# Editing a nanobody against an antibiotic biosynthesis monooxygenase

A phenylalanine sits on a helix of our target, an antibiotic biosynthesis monooxygenase from Actinomycetes, in a greasy patch it shares with neighboring strands. Our binder is a nanobody modelled against that patch. All structures and binding effects here are computed, and only experiments could confirm them.

Target sequence: MISRVVVTYSIRPETRDEHVRLIEGVFAQLDAEAPSTVDYQVLCRDDGVSFVHVSSHETEDGSNPIPQLAAFQEFQRDIASRLTGPPQSSAATLVAEYLGRG

Starting nanobody: QVQLVETGGGLVQAGGSLRLSCAASGNTLSFAMMGWYRQAPGKQRELVAAITIGGITNYADSVQGRFTISRDNAKNAVYLQMNSLTPEDTAVYFCNAWGLKNPNDFFGTDYWGQGTQVTVSS

A model of the two together, with the target as the first chain:
């Protein structure tokens, strides 16, 4: 069973470069290890500070493997100091999908 | 079974003050971030103020200088002192909390209270 989570939040503008760099580190680790159990996107809205994380995972016990990544632990270590307010997190269900690039 | 319970709402005349309180029950751990949102009829819910476990605060522009957020980490409680209230502050105020003390909880559920009504009369 595939579990999906959407997380939304905003950051203090002066922390944007650090925040993005930490996210890029997570994706560099994902690219190197190439797990087949995870799909993950991070979007920043046009205001430059509002972020949306969309993730999915499929593991035997339903646990999310993304927080186990060393780079993700670096990303979240001081995240509260970058946030303007509490993130909003919710489970999600895939209603429809169209992948036109292949 | 974490529950957030807001108190301190009510009716107040313009220029007056109220103090909102929100306490977590069923949980002995401290949240990484707590805050207050508000929603007026017909409007989107908006952030009012937030505070980290380390005491770093953030305020919406519309309340800067009039509202003060504080927290008591030992009680898992957050407070909002609201001064110089105007009718535009009328809304339901919601307590929100995120991230247990060790925030490997980025994908975890945030918590919301049921809301407390604040009404500011002219």
């Amino acid at each position: 069973m595939i579990s999906r989570v959407v997380v939304t939040y905003s950051i203090r503008p002066e922390t944007r470069d650090e925040h993005v760099r930490l996210i890029e580190g997570v994706f560099a680790q994902l690219d190197a290890e190439a797990p087949s159990t995870v799909d993950y996107q991070v979007l920043c809205r046009d205001d430059g500070v509002s972020f949306v994380h969309v993730s999915s995972h499929e593991t035997e016990d339903g646990s999310n493997p993304i927080p186990q990544l060393a780079a993700f632990q670096e990303f979240q270590r001081d995240i509260a100091s970058r946030l303007t307010g509490p993130p909003q997190s919710s489970a999600a269900t895939l209603v429809a999908e169209y992948l036109g690039r292949g | 079974q974490v529950q957030l319970v807001e108190t301190g709402g009510g009716l107040v005349q313009a220029g007056g003050s109220l103090r909102l309180s929100c306490a977590a029950s069923g949980n002995t751990l401290s949240f990484a971030m707590m805050g207050w949102y508000r929603q007026a009829p017909g409007k989107q819910r908006e952030l009012v103020a937030a505070i980290t476990i380390g005491g770093i605060t953030n305020y919406a522009d519309s309340v800067q200088g009039r509202f003060t957020i504080s927290r008591d980490n030992a009680k898992n409680a957050v407070y909002l002192q609201m001064n110089s209230l105007t009718p535009e502050d009328t809304a339901v105020y919601f307590c929100n909390a995120w991230g247990l003390k060790n925030p490997n909880d980025f994908f975890g559920t945030d918590y919301w209270g049921q809301g407390t009504q604040v009404t500011v009369s002219s």

Numbering runs sequentially along each chain, with no antibody scheme. That phenylalanine is the target's Phe72. The nanobody's CDR3 loop lies against it, while CDR1, CDR2 and the framework meet the target's loop from Leu83 to Pro87. Each round edits the best design so far, called the template.

## Round 1: p.Thr57Val

Does p.Thr57Val cost us anything in binding? No, predicted binding holds about level. This CDR2 position makes no lasting contact with the target as either residue, so trading a hydroxyl for a methyl probably goes unnoticed. The template keeps threonine.

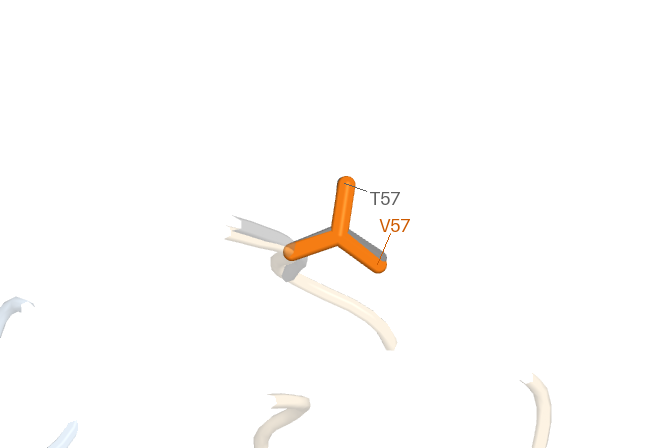
The p.Thr57Val edit, with the old side chain gray and the new one orange; target residues, blue in these close-ups, are too distant to appear. In every panel, a dashed line is a polar contact in that particular model; the text follows the consensus of the predictions, so the two can differ.

## Round 2: p.Ala50Met and p.Phe107Ile

Suppose someone swapped in p.Ala50Met and p.Phe107Ile. Would that be an upgrade? No, it is a large predicted downgrade, and both are dropped.

In CDR2, Met50 reaches the target's Pro86, which alanine only grazed. In CDR3, Ile107 keeps the target's Val7 and Phe72 but leaves Val5, Tyr40, Ile66 and Pro67 for a neighboring patch around His53 and Phe75. The binder's Tyr37 also loses its hydrogen bond to the target's Gln88. Either edit could be responsible.

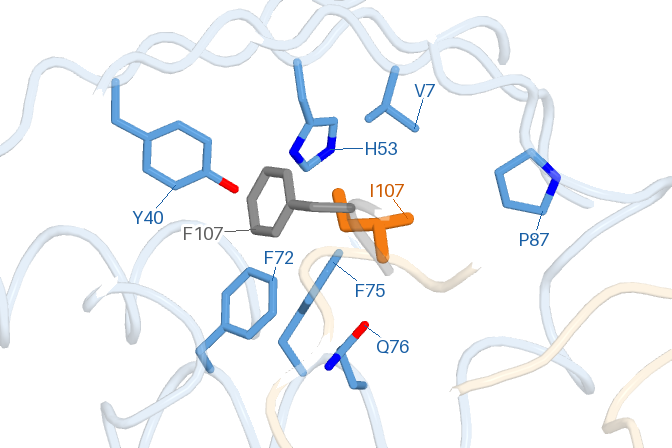
The p.Phe107Ile edit with target residues including Val7, His53, Phe72 and Phe75.

## Round 3: p.Ala50Lys

I need a binder at least as good as the template. Does p.Ala50Lys clear that bar? No, it is predicted to fall short, so alanine stays.

Lysine hydrogen-bonds to the target's backbone at Ala80 and Leu83 and rests on Thr84. However, the binder's Asn58 loses its hold on Thr84, and its Tyr37 loses the bond to Gln88. A long side chain here seems to displace useful neighbors.

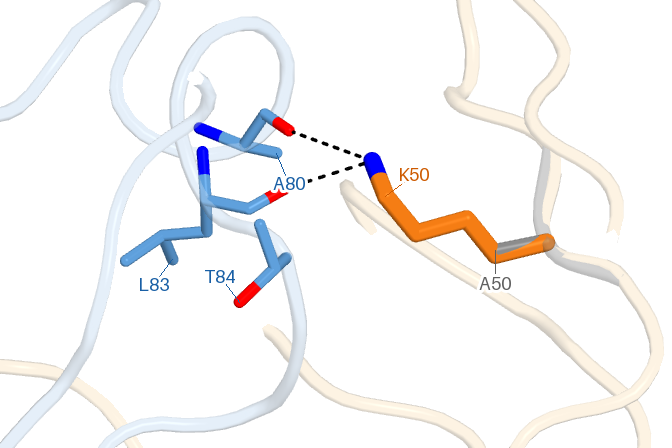
The p.Ala50Lys edit with the target's Ala80, Leu83 and Thr84, the old binder laid onto the new pose.

## Round 4: p.Asp105Glu

Does p.Asp105Glu disrupt association with the target? No, the model has it promoting association, and Glu105 joins the template.

Aspartate at this CDR3 position only brushes the target's Gln76, whereas glutamate hydrogen-bonds to it through the binder's backbone. Since the charge is unchanged, the longer side chain may help by letting the loop settle differently.

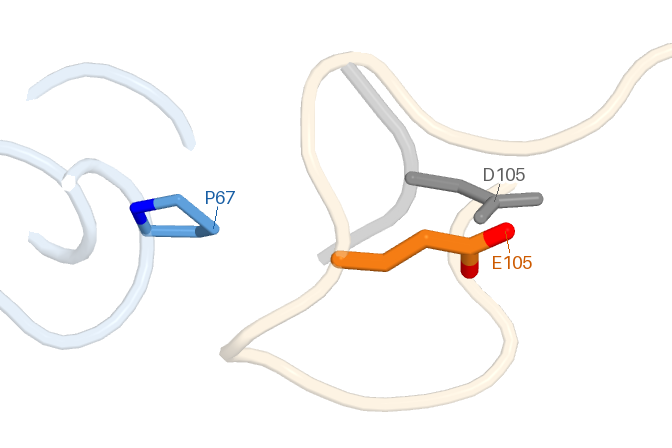
The p.Asp105Glu edit near the target's Pro67.

## Round 5: p.Asn58Arg

Is there a binding cost to p.Asn58Arg? Yes, predicted binding drops, and the edit is set aside.

Asn58 in CDR2 lies against the target's Thr84 and hydrogen-bonds to its backbone. Arginine keeps the packing, loses the bond and brings a positive charge up against the target's Arg12. Both the missing bond and the repulsion could hurt.

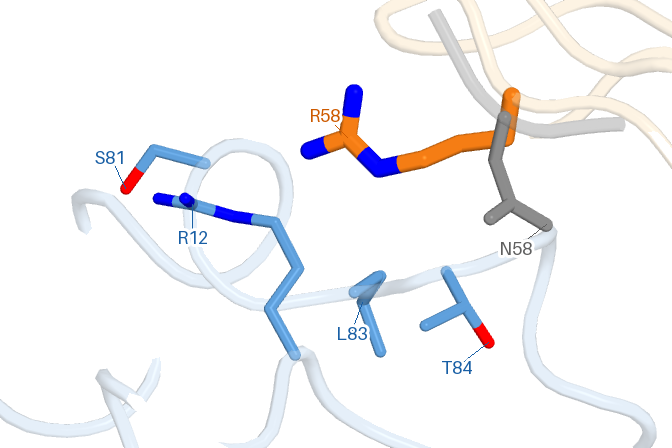
The p.Asn58Arg edit with the target's Arg12, Ser81, Leu83 and Thr84.

## Round 6: p.Met33Trp

Would swapping in p.Met33Trp be an upgrade? No, it is a predicted downgrade, so methionine stays.

Met33 in CDR1 covers the target's Leu83, Gly85 and Pro86. Tryptophan adds Thr84, but the binder's Asn58 stops packing there and its Trp98 comes off Leu83. Although the binder's Thr52 gains the target's Ala80, the rigid ring appears to crowd its neighbors.

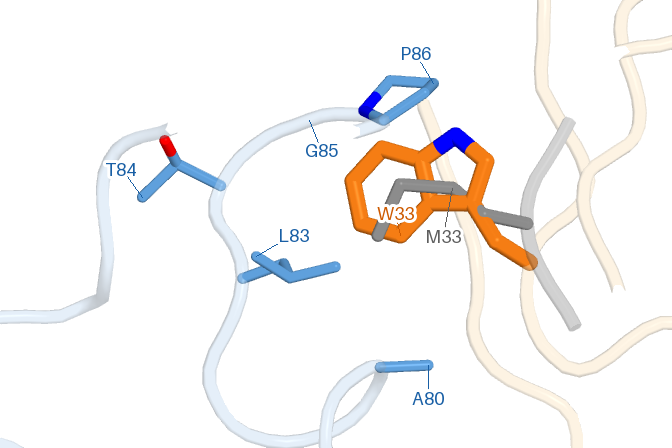
The p.Met33Trp edit with the target's Ala80 and Leu83 through Pro86.

## Round 7: p.Gly108Ser

Does p.Gly108Ser at least match the template? No, it is predicted to fall far short and is dropped.

Gly108 in CDR3 hardly meets the target's Gln76, and serine hardly meets its Ser89. Elsewhere, the binder's Asn104 leaves the target's Gln68, while its Phe106 gains Ser55. These shifts explain little; perhaps the loop needs a backbone shape that glycine adopts most easily.

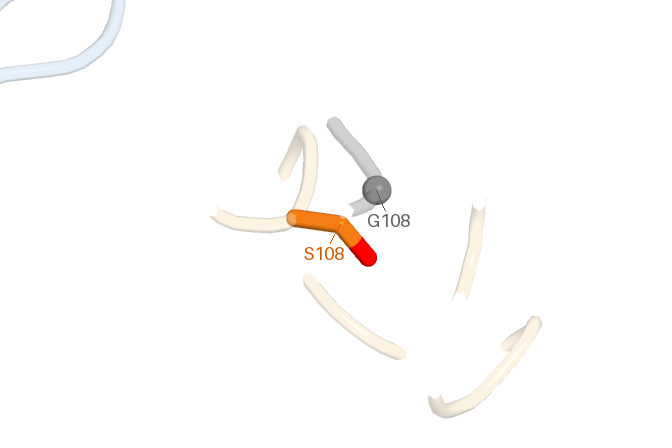
The p.Gly108Ser edit, with no target residue close enough to draw.

## Round 8: p.Trp98Phe

Does p.Trp98Phe disrupt association? Yes, the modelled association weakens, and tryptophan is kept.

Trp98 in CDR3 spans the target's Leu83, Pro86 and Pro87. Phenylalanine keeps the prolines, whose rings pack well against aromatics, but misses Leu83. The larger ring system is probably needed to cover this whole stretch.

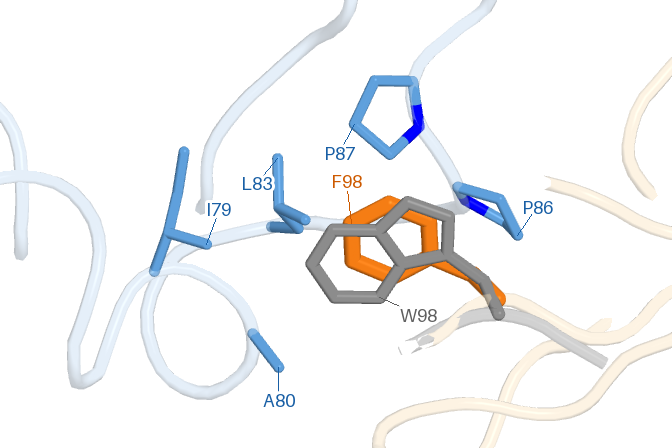
The p.Trp98Phe edit with target residues including Leu83, Pro86 and Pro87.

## Round 9: p.Gly108Ala

Does p.Gly108Ala cost us anything? Yes, some predicted binding is lost, so glycine remains.

Like serine, alanine trades a faint touch on the target's Gln76 for one on Ser89. Since even a methyl group is penalized, the position likely depends on glycine's flexibility or small size.

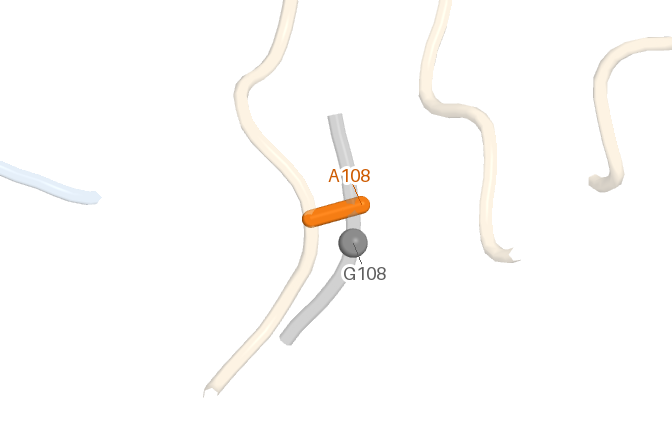
The p.Gly108Ala edit, with no target residue near enough to show.

## Round 10: p.Leu100Ile

Suppose we swap in p.Leu100Ile. Is that an upgrade? No, the prediction is more of a wash, and leucine stays. Both isomers rest against the target's Gln76, suggesting that this CDR3 contact is indifferent to where the side chain branches.

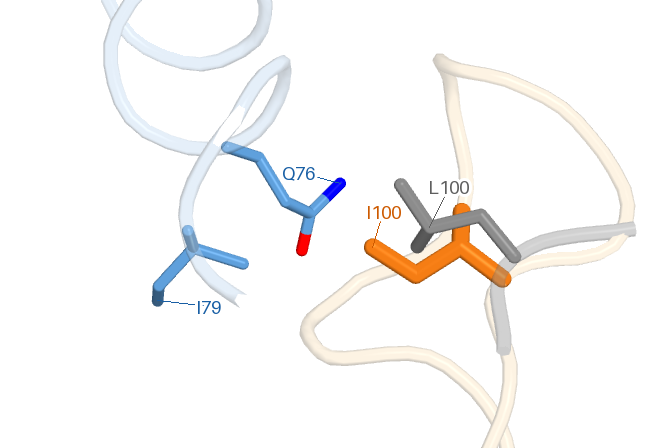
The p.Leu100Ile edit with the target's Gln76 and Ile79.

## Round 11: p.Asn58Gln

Does p.Asn58Gln clear the bar set by the template? No, its predicted binding falls short, so asparagine stays.

Glutamine still lies against the target's Thr84, but the same amide on a longer arm misses the backbone hydrogen bond. Arginine lost that bond too, which suggests that asparagine's reach matters even without a charge clash.

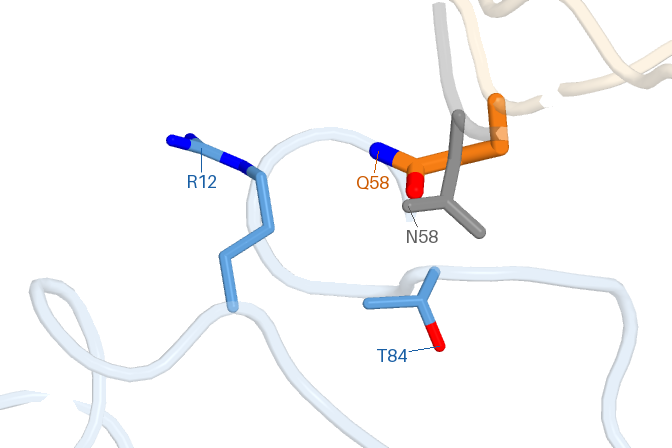
The p.Asn58Gln edit with the target's Arg12 and Thr84.

## Round 12: p.Phe107Glu

Does p.Phe107Glu disrupt association? Yes, severely in the prediction, and it is discarded.

In the current template, Phe107 fills a pocket that Phe106 held at the start, lined by the target's Val7, Tyr9, His53, Phe72, Phe75 and Ile79. It also touches Pro87, and its backbone bonds to Gln76. With glutamate, no reliable bound arrangement emerges, probably because burying a charge among these mostly nonpolar groups is so costly.

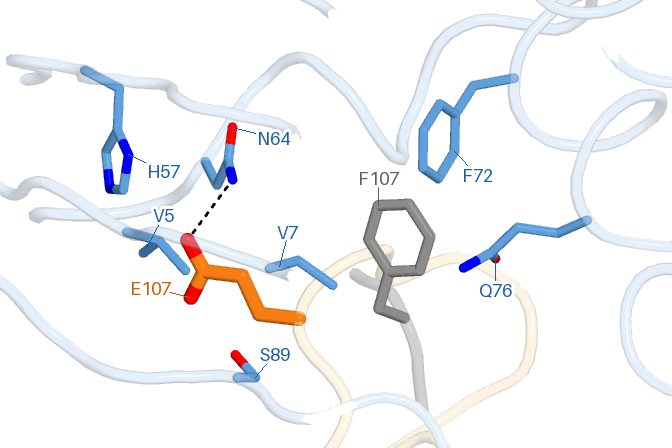
The p.Phe107Glu edit with target residues including Val5, Val7, Phe72 and Gln76.

## Round 13: p.Pro103Ser and p.Phe106Leu

Do p.Pro103Ser and p.Phe106Leu together cost us binding? Yes, the predicted loss is large, and neither is kept.

Position 103 in CDR3 only skims the target either way. Phe106 packs against the target's Val5, Val7, Ile66, Pro67 and Phe72, of which leucine retains just Ile66 and Phe72. The backbone bonds from the binder's Glu105 and Phe107 to Gln76 also vanish. An underfilled pocket, a loop loosened without proline, or both could be the cause.

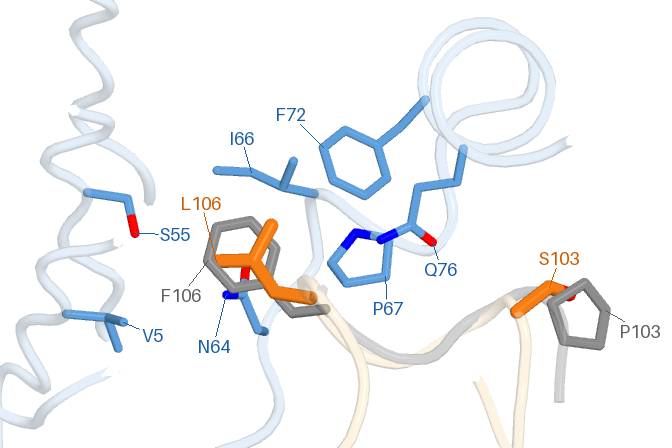
The p.Phe106Leu and p.Pro103Ser edits with target residues including Val5, Ile66, Pro67 and Phe72.

## Round 14: p.Asn96Trp and p.Phe106Tyr

Would p.Asn96Trp with p.Phe106Tyr be an upgrade? Yes, a predicted upgrade, and both enter the template.

Asn96 at the base of CDR3 scarcely reaches the target's Pro86. Tryptophan packs against it and Gly85, while the binder's Met33 gives up Pro86. Tyr106 keeps phenylalanine's contacts, and its hydroxyl can bond to the target's Ser55, as the model shows. Both changes look chemically suitable, but their contributions cannot be separated.

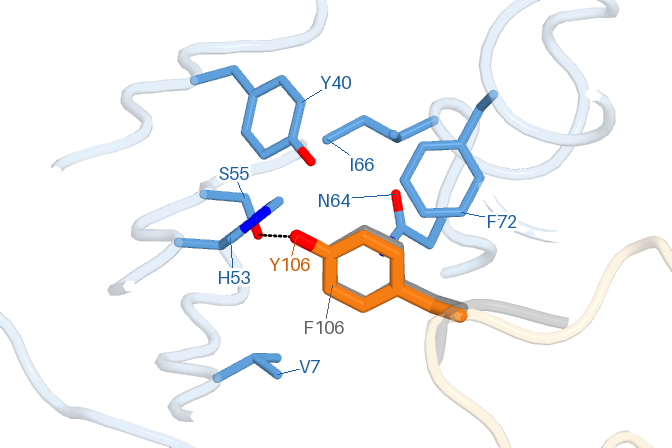
The p.Phe106Tyr edit with target residues including Val7, Ser55, Ile66 and Phe72.

## Round 15: p.Asp110Thr

I want nothing weaker than the template. Does p.Asp110Thr qualify? Yes, it is predicted to surpass it by a wide margin and is carried forward.

Asp110 in CDR3 has no stable target contact in the template, whereas threonine packs against the target's Pro86. A neutral side chain with a methyl group plausibly suits that nonpolar ring better than a carboxylate does.

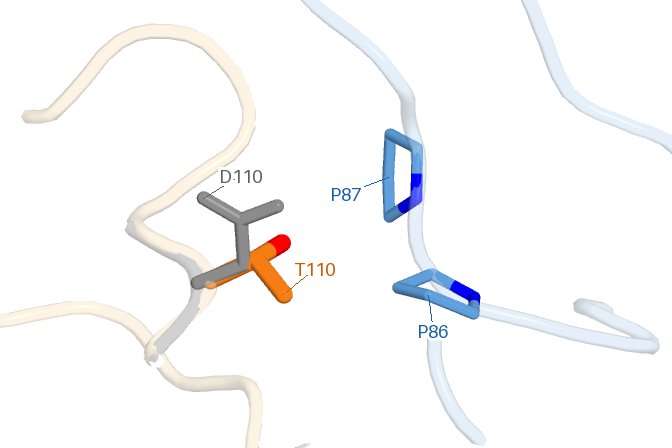
The p.Asp110Thr edit with the target's Pro86 and Pro87.

## Round 16: p.Ala50Val and p.Phe107Ile

Do p.Ala50Val and p.Phe107Ile disrupt association? Yes, the predicted disruption is large, so the template stands.

Valine, like alanine, only grazes the target's Thr84 and Gly85. Ile107 stays in the pocket but loses the target's Tyr9, Phe75 and Ile79. The binder's Met33, Ile56 and Asn58 also shed contacts, which new ones from Tyr106 and Thr110 evidently do not offset. The missing ring is a likely culprit, though isoleucine is never tested without an edit at position 50.

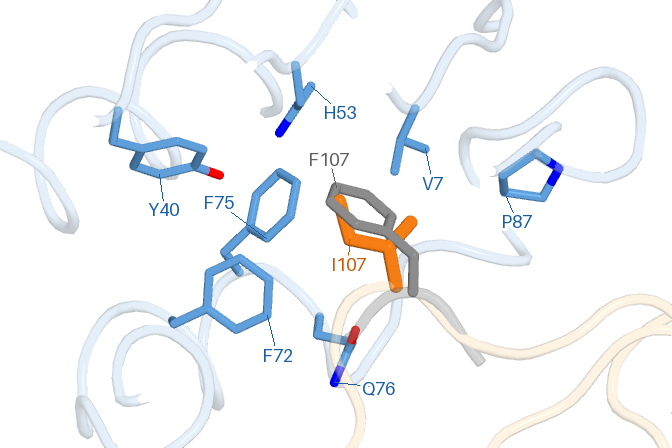
The p.Phe107Ile edit with target residues including Val7, His53, Phe72, Phe75 and Pro87.

## Round 17: p.Ile56Ala

Does p.Ile56Ala cost us anything? No, computed binding stays about the same, and the template keeps isoleucine. Ile56 in CDR2 leans on the target's Arg12 and Ser81, while alanine just brushes Arg12. Packing against these polar residues apparently adds little.

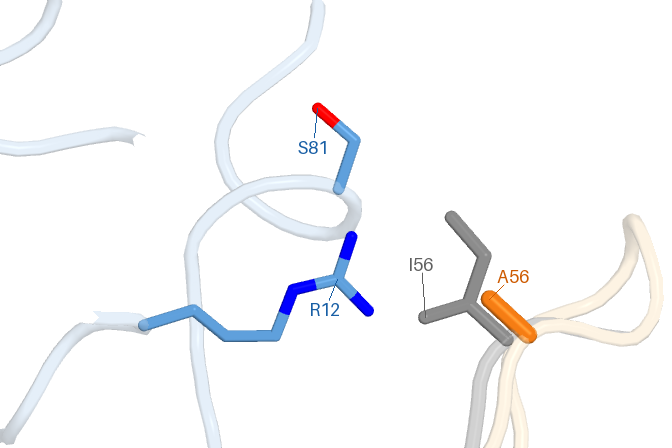
The p.Ile56Ala edit with the target's Arg12 and Ser81.

## Round 18: p.Met33Leu and p.Trp96Asn

Suppose someone swapped in p.Met33Leu and p.Trp96Asn. Is that an upgrade? No, it is a predicted downgrade, and both are left out.

Leu33 keeps the target's Leu83 and Gly85 but trades Ala80 for Pro86. Restoring Asn96 all but removes that position's packing on Pro86, and the binder's Ile56 leaves the target's Ser81. This fits a useful role for Trp96 without isolating it.

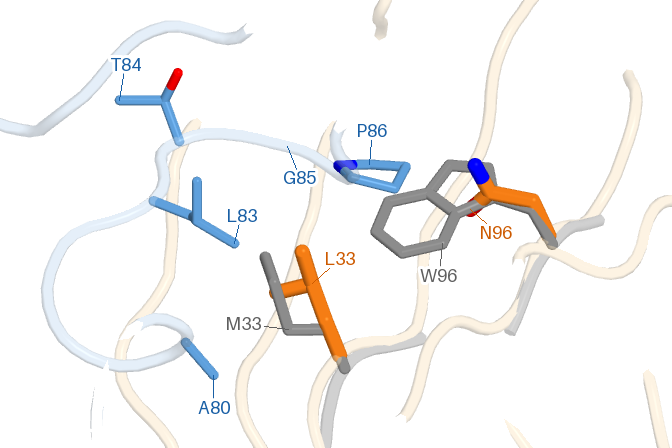
The p.Met33Leu and p.Trp96Asn edits with the target's Ala80 and Leu83 through Pro86.

## What this target wants

The best design is the template from round 15, carrying p.Asn96Trp, p.Asp105Glu, p.Phe106Tyr and p.Asp110Thr. It is predicted to bind far better than the starting nanobody, with a confidently modelled interface.

Final nanobody: QVQLVETGGGLVQAGGSLRLSCAASGNTLSFAMMGWYRQAPGKQRELVAAITIGGITNYADSVQGRFTISRDNAKNAVYLQMNSLTPEDTAVYFCWAWGLKNPNEYFGTTYWGQGTQVTVSS

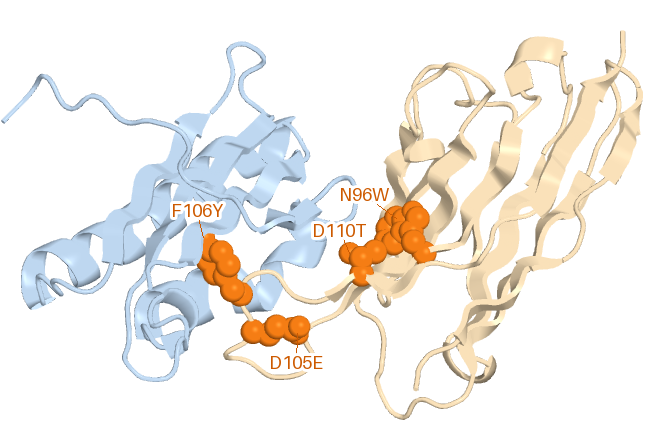
The final complex, with the target pale blue, the binder pale orange and side chains that differ from the start as orange spheres.

The predictions favor aromatic rings at binder positions 106 and 107, both against the target's Phe72. Phe107 fills the pocket toward Tyr9 and Phe75, while Tyr106 covers Val5 and Ile66 and bonds to Ser55. In the surrounding binder loop, they favor glutamate at 105 and glycine at 108.

Along the target's Leu83 to Pro87 loop, they favor packing from the binder's Trp98, Thr110, Met33 and probably Trp96, with Asn58 supplying a well-placed backbone hydrogen bond. Binder positions 56, 57 and 100 tolerate the modest edits tried.

The models argue against a charge at binder position 107, a side chain at 108, a smaller ring at 98, a longer residue at 58, and extra bulk at 33 or 50. New contacts are a poor bargain here when they push established ones aside.